# Nanobody substitutions at the surface of a chemoreceptor zinc-binding domain

The target is a chemoreceptor zinc-binding domain-containing protein from Candidatus Symbiobacter mobilis, possibly represented here by a single domain.

Target sequence: MRNCFPIALLSYRFLVMSANDFTHPIDKAQRVQAAIESHFAWFDRIKQTITSGTSEFTPAEVAVTETCDLGHWLQESFRSYCPDPAVMAAIERVHHEFHLRASAALDIALRGDNSTACRAIALGSELSNLSGKLVVLLRSM

Starting nanobody (VHH): QVQLQESGGGLVQAGGSLRLSCAVSGITVSSALMYWYRQAPGKQRELVAIITKLGRTFYADSAKGRFTISRDNTKNTVYLQMDNLKPEDTAVYYCNAKQGDDRYWGQGTQVTVSS

Here is the predicted structure of the unmutated complex.
Amino acid sequence: MRNCFPIALLSYRFLVMSANDFTHPIDKAQRVQAAIESHFAWFDRIKQTITSGTSEFTPAEVAVTETCDLGHWLQESFRSYCPDPAVMAAIERVHHEFHLRASAALDIALRGDNSTACRAIALGSELSNLSGKLVVLLRSM
Amino acid sequence: QVQLQESGGGLVQAGGSLRLSCAVSGITVSSALMYWYRQAPGKQRELVAIITKLGRTFYADSAKGRFTISRDNTKNTVYLQMDNLKPEDTAVYYCNAKQGDDRYWGQGTQVTVSS
């Protein structure tokens, strides 16, 4: 009973633990979900700016995609998670355009043009459409 | 206990140079987004430069070609080299670190450029 089965169970557990391919798909799903959530947060941040007239962000920094976690990931290791270069290029383009539109909407809100800022983040806005495109692309990889 | 301490400001003639330093404790500069901002009297705070975690740099249009952001990971310090200074560069310069949702500010250092 002792040594015949415990060694086999350890070997099975080691094989499952060392099958790092399972950790790569889990890590990908977590990073994709975090990227989606962080981009949806821009709608709340702009709403808060409309209400308060202030933001901890400047439009200039929002326009720099490498300051967000997805932008960092795109520069670091994203290609190992998304080997299709056409899909990666589409993500980069949509992500860049999202940041330009978010930067513009934040600027409008900081200037106090609340009706224009509200339209810029509403359903059917270009920012809303870009967020939807980004979600579809990130989930398709 | 994250602290950012700027130094290197002062009075300089137009066309001159200054190097600002931002000594950081409590976080590793390579684990954060590092920024330089400036604010002139009566004006909004404006972005000057960014160095990302991977060391990529970005500059406001007013700074491009004249200012260089850099960091020394062994000294845990960020720098702003400012060359060909103009009177409109006169401002308080602030170092800022962003790590996740947290932002940390230095106290600022005054830069005054005389004509």

The site is mostly helical and mixes acidic side chains with small hydrophobic surfaces. The target's Glu61 meets the binder's Tyr35, Tyr37 and Arg103, while the binder's CDR2 loop lies across target Val64, Glu66, Thr67, His72, Gln75 and Glu76. CDR3 reaches Phe57 in a target loop. Numbering is sequential along each chain and follows no antibody scheme.

All structures and binding outcomes here are computed predictions, with no affinity measurements behind them. Each variant is made from, and compared with, the best design so far, called the incumbent. Substitutions always refer to the binder.

## CDR2 at target His72, Gln75 and Glu76

The substitution p.Leu54Tyr is predicted to diminish binding sharply. The original leucine rests against target His72, Gln75 and Glu76. With tyrosine, the nanobody cannot be placed reliably, so a poor fit of the larger ring is only an inference.

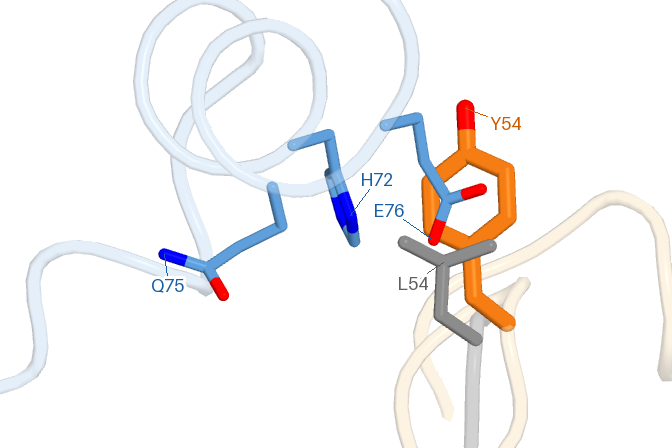
Close-up of p.Leu54Tyr, with the old side chain in gray, the new one in orange, and target His72, Gln75 and Glu76 in blue. In every panel, a dashed line is a polar contact in that particular model; the text counts only contacts that most of the models share.

With p.Leu54Arg, the modelled interaction gets much weaker. Arginine could in principle pair with target Glu76, but no dependable binding arrangement emerges. A long, charged side chain may be a poor replacement for leucine's compact nonpolar surface.

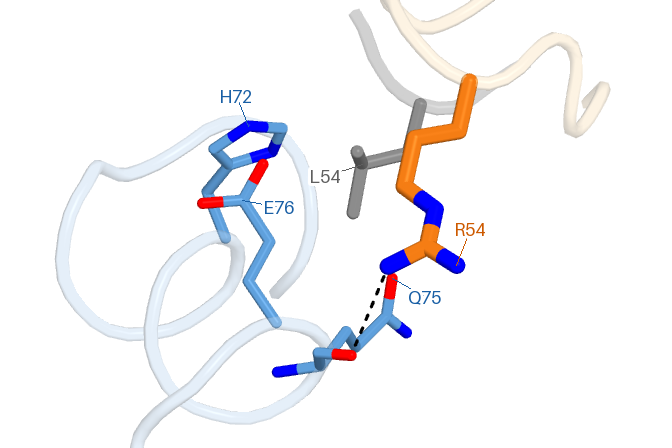
The p.Leu54Arg substitution beside target His72, Gln75 and Glu76.

## CDR3 at target Phe57, and the margin of CDR1

In CDR3, p.Lys98Arg is predicted to boost binding, and this variant becomes the incumbent. Arginine keeps lysine's contact with target Phe57 and adds a hydrogen bond to the backbone of target Thr67. Its guanidinium group preserves the positive charge while offering more reach and more donors, which plausibly explains the gain.

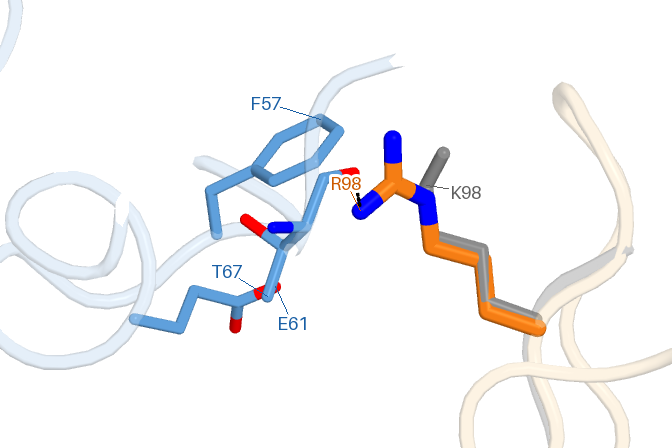
The p.Lys98Arg substitution with target Phe57, Glu61 and Thr67.

In CDR1, p.Val29Ile leaves predicted binding about the same. Neither side chain touches the target consistently. A salt bridge appears elsewhere, between binder Lys53 and target Asp69, but brings no clear benefit, and the incumbent keeps valine.

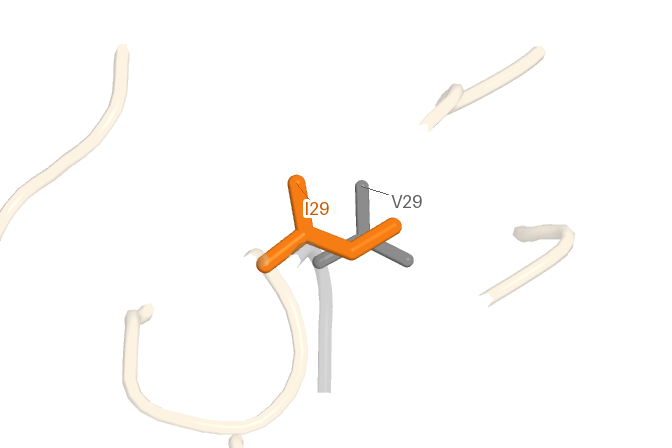
Close-up of p.Val29Ile, with no target residue near enough to draw.

## Aromatic residues at target Glu61, Val64 and Glu66

The modelled interaction becomes much weaker with p.Phe58Glu in CDR2. Phenylalanine covers target Val64 and Glu66, whereas glutamate retains only Val64, although binder Thr52 now leans on Glu66. Lost ring surface and repulsion between neighbouring carboxylates may both contribute.

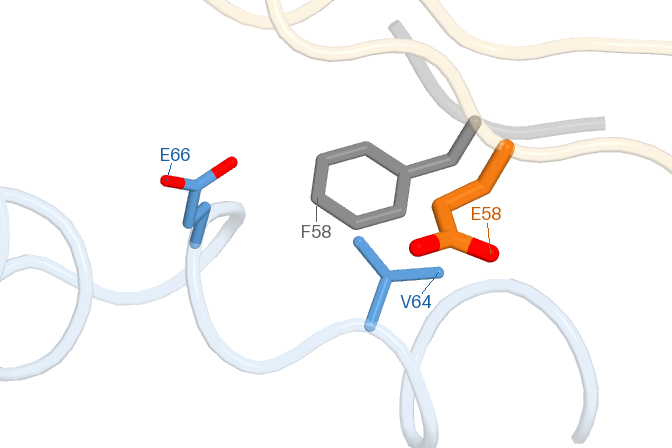
The p.Phe58Glu substitution beside target Val64 and Glu66.

Predicted binding is essentially unchanged by p.Phe58His, which is not carried forward. Histidine stays against target Val64 and trades phenylalanine's packing against target Glu66 for a hydrogen bond. A flat aromatic ring thus appears acceptable here even when it is polar.

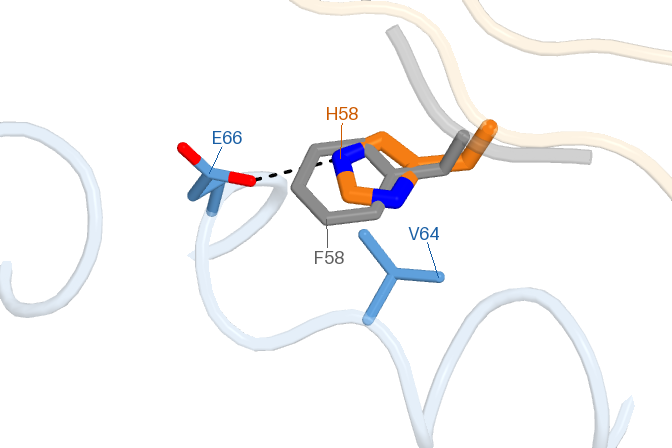
Target Val64 and Glu66 around p.Phe58His.

In CDR1, p.Tyr35Gln makes the modelled interaction weaker. Tyrosine both hydrogen-bonds to target Glu61 and lies against it, while glutamine preserves just the hydrogen bond. The ring's packing therefore seems to add something that a flexible amide cannot supply.

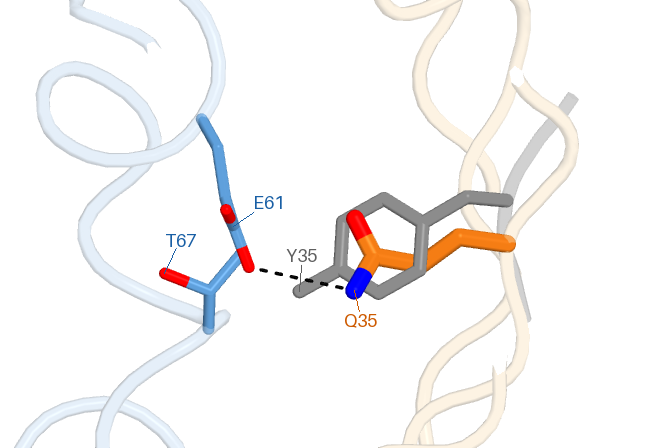
The p.Tyr35Gln substitution with target Glu61 and Thr67.

Back in CDR2, p.Phe58Val is predicted to diminish binding greatly. Valine still meets target Val64 but loses Glu66, probably because it is too short to span the patch. No charge is introduced, so repulsion cannot be the only way to weaken this position.

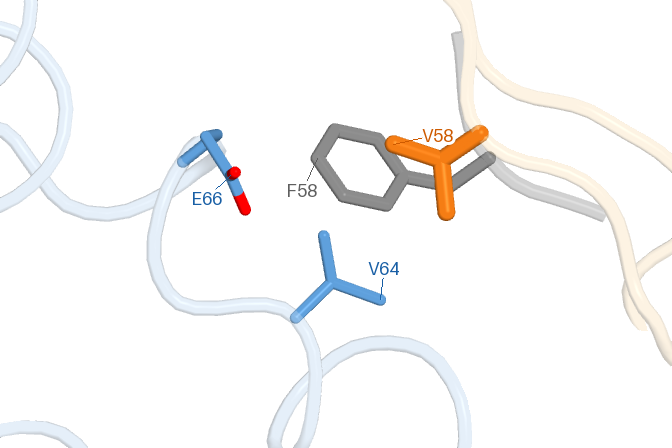
Close-up of p.Phe58Val with target Val64 and Glu66.

## The hydrophobic face of CDR2

With p.Leu54Phe, predicted binding falls steeply. The ring touches target His72 and Glu76 but gives up leucine's contact with Gln75. The hydrogen bond from binder Tyr35 to target Glu61 also disappears, suggesting that extra bulk here shifts the wider interface.

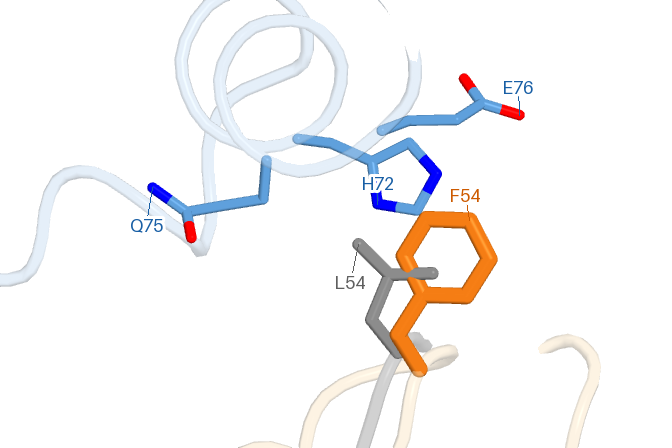
The p.Leu54Phe substitution beside target His72, Gln75 and Glu76.

Tested now on the incumbent carrying Arg98, p.Leu54Tyr again makes the modelled interaction much weaker. Of leucine's target partners, tyrosine keeps only His72. Binder Tyr37 gains contact with target Thr58, but binder Tyr35 loses its hydrogen bond to target Glu61. Both aromatic replacements therefore seem to disturb how the nanobody sits.

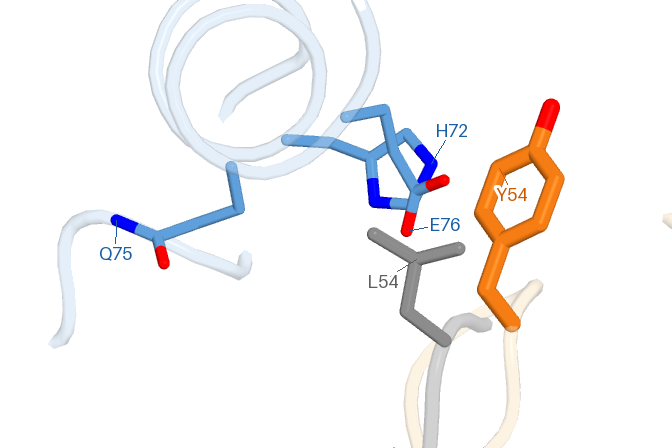
Target His72, Gln75 and Glu76 around p.Leu54Tyr.

The substitution p.Ile50Thr is predicted to diminish binding severely. Isoleucine nestles against target Val64 and Thr67, and the threonine variant yields no trustworthy complex. A smaller, more polar side chain may leave this surface poorly filled, though there are no new contacts to confirm it.

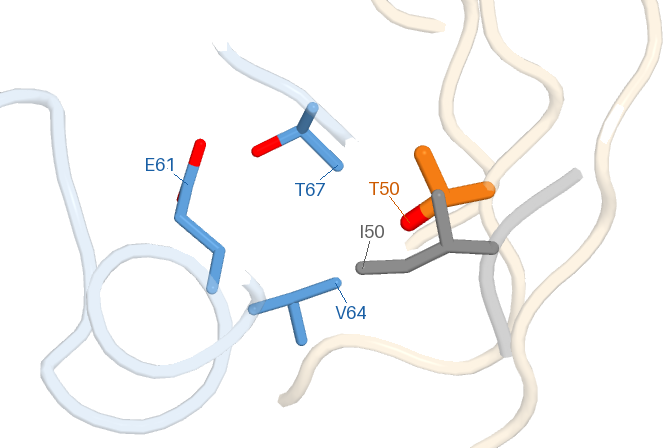
The p.Ile50Thr substitution with target Glu61, Val64 and Thr67.

The modelled interaction gets weaker with p.Leu54Val. Valine holds on to target Glu76 but no longer reaches His72 or Gln75. The loss is milder than with the aromatic rings or arginine, which suggests that a short aliphatic residue is less disruptive than a bulky or charged one.

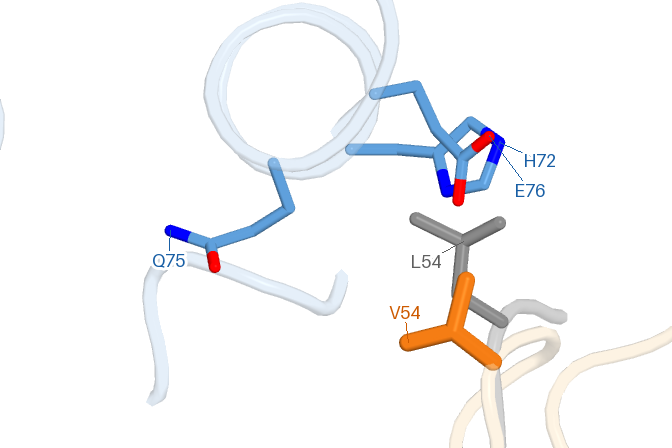
Close-up of p.Leu54Val with target His72, Gln75 and Glu76.

For p.Phe58Leu, the prediction is much weaker binding. Like valine and glutamate, leucine contacts target Val64 and misses Glu66. Hydrophobicity alone appears insufficient, since among the residues tried only phenylalanine and histidine engage the whole patch.

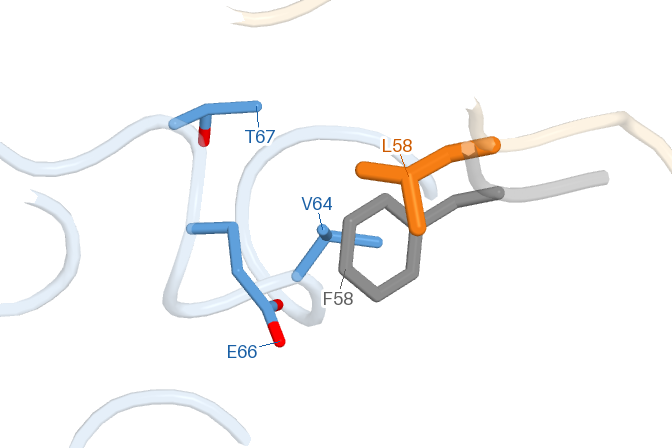
The p.Phe58Leu substitution beside target Val64, Glu66 and Thr67.

## CDR3 between target Phe57 and Thr67

The substitution p.Arg98Asn greatly weakens the modelled interaction. Arginine's contact with target Phe57 and its bond to the target Thr67 backbone both vanish, and asparagine finds no lasting partner. Binder Tyr35 also loses its hydrogen bond to target Glu61. Length, positive charge or both probably matter, as lysine and arginine share them and asparagine has neither.

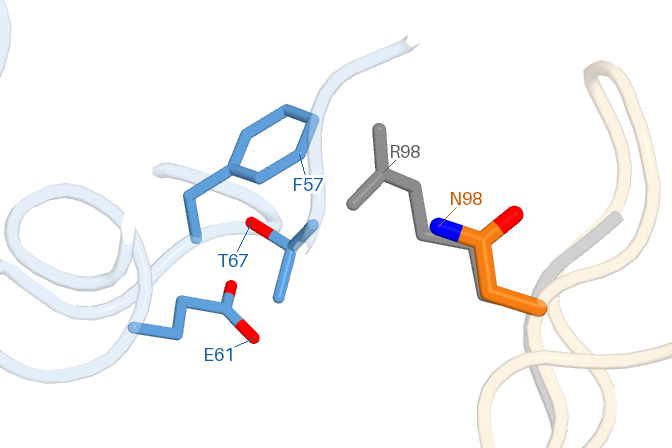
Target Phe57, Glu61 and Thr67 around p.Arg98Asn.

## CDR2 from target Glu66 to Glu76

With p.Thr52Val, the modelled interaction gets stronger, and Val52 joins Arg98 in the new incumbent. Threonine only grazes target Glu66, whereas valine settles against it. The side chains are similar in size, so replacing a hydroxyl with a methyl probably improves packing along the glutamate's hydrocarbon stem.

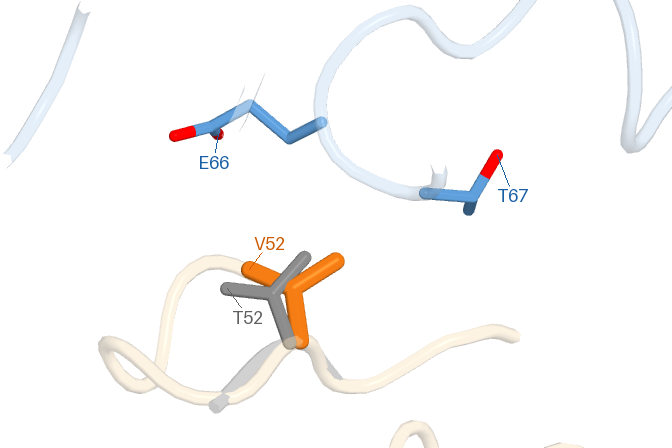
The p.Thr52Val substitution with target Glu66 and Thr67.

Predicted binding drops sharply with p.Arg56Leu. In the incumbent, arginine forms a salt bridge with target Glu66 and lies along target Gln75, to which it also hydrogen-bonds. Leucine can supply neither polar interaction, a likely reason why this variant has no reliable placement.

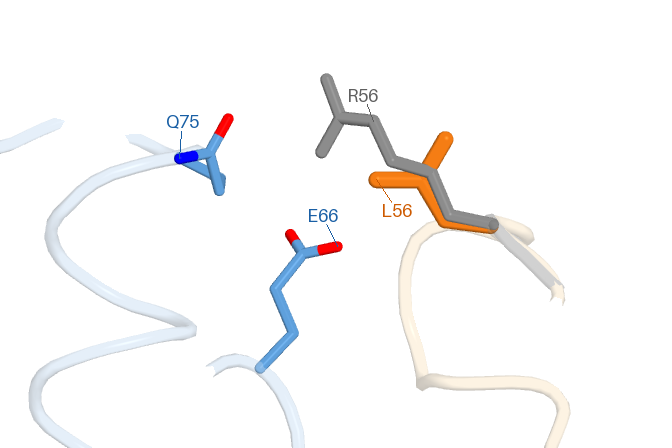
The p.Arg56Leu variant laid onto the earlier design's pose, with target Glu66 and Gln75.

The substitution p.Leu54Gln is predicted to diminish binding greatly. Glutamine keeps contact with target His72 and gains a hydrogen bond to it, but loses Gln75 and Glu76. The new bond apparently cannot compensate for leucine's broader nonpolar fit.

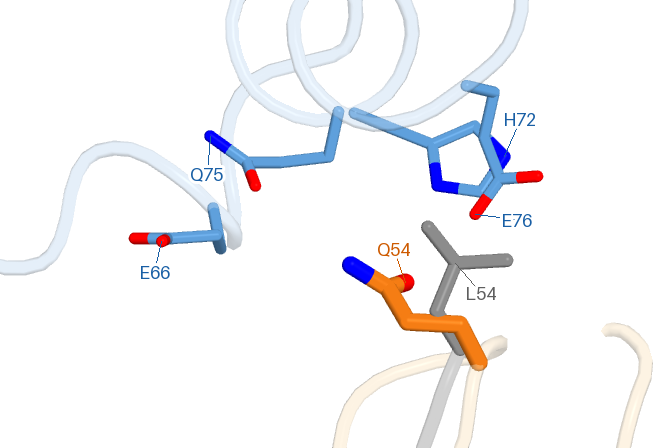
Close-up of p.Leu54Gln with target Glu66, His72, Gln75 and Glu76.

## The periphery of CDR3

The modelled interaction holds roughly steady with p.Asp102Asn, and the incumbent is retained. Neither aspartate nor asparagine makes a persistent target contact, which may be why removing the charge has so little effect.

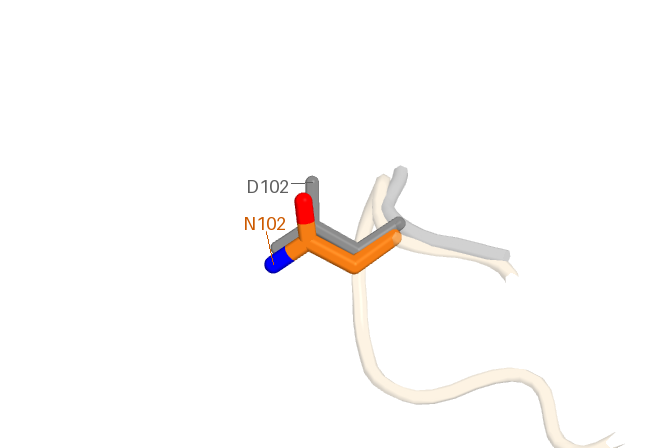
Close-up of p.Asp102Asn, with no target residue close enough to show.

## The interface as a whole

The best design carries p.Thr52Val and p.Lys98Arg. It is predicted to bind more strongly than the starting nanobody, and its interface is modelled with confidence.

Final nanobody: QVQLQESGGGLVQAGGSLRLSCAVSGITVSSALMYWYRQAPGKQRELVAIIVKLGRTFYADSAKGRFTISRDNTKNTVYLQMDNLKPEDTAVYYCNARQGDDRYWGQGTQVTVSS

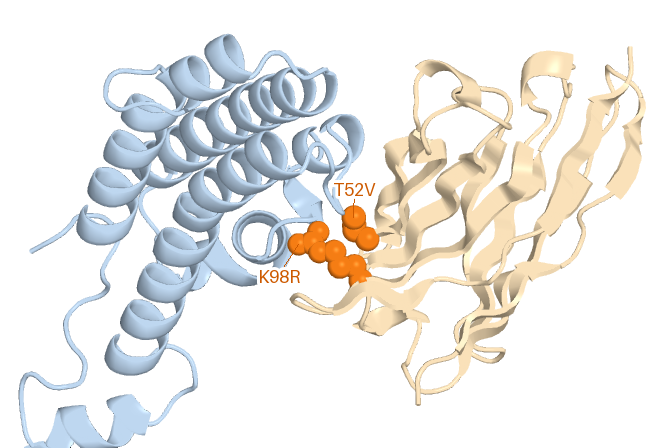
The whole final complex, with the target in pale blue, the binder in pale orange and the side chains that differ from the start as orange spheres.

Around target Glu61, the predictions favor hydrogen-bond donors and positive charge. In the final model, binder Tyr35 and Tyr37 hydrogen-bond to this glutamate, while binder Arg98 and Arg103 form salt bridges with it. Tyrosine is preferred to glutamine at binder position 35. Arginine is preferred at 98, where it also links target Phe57 and the Thr67 backbone. Binder Leu33, Leu47 and Lys53 add packing, and binder Asp101 pairs with target Arg45, but these positions, like 37 and 103, are untested.

In the binder's CDR2, the predictions favor closely fitted aliphatic side chains: isoleucine at 50, valine at 52 and leucine at 54. They also favor arginine at 56, for target Glu66 and Gln75, and a phenylalanine or histidine ring at 58, spanning target Val64 and Glu66.

On the binder, they disfavor aromatic, charged, polar or shorter replacements at 54, non-aromatic residues at 58, threonine at 50, leucine at 56 and asparagine at 98. Conservative changes at 29 and 102, which lack stable target contacts, offer no clear predicted gain.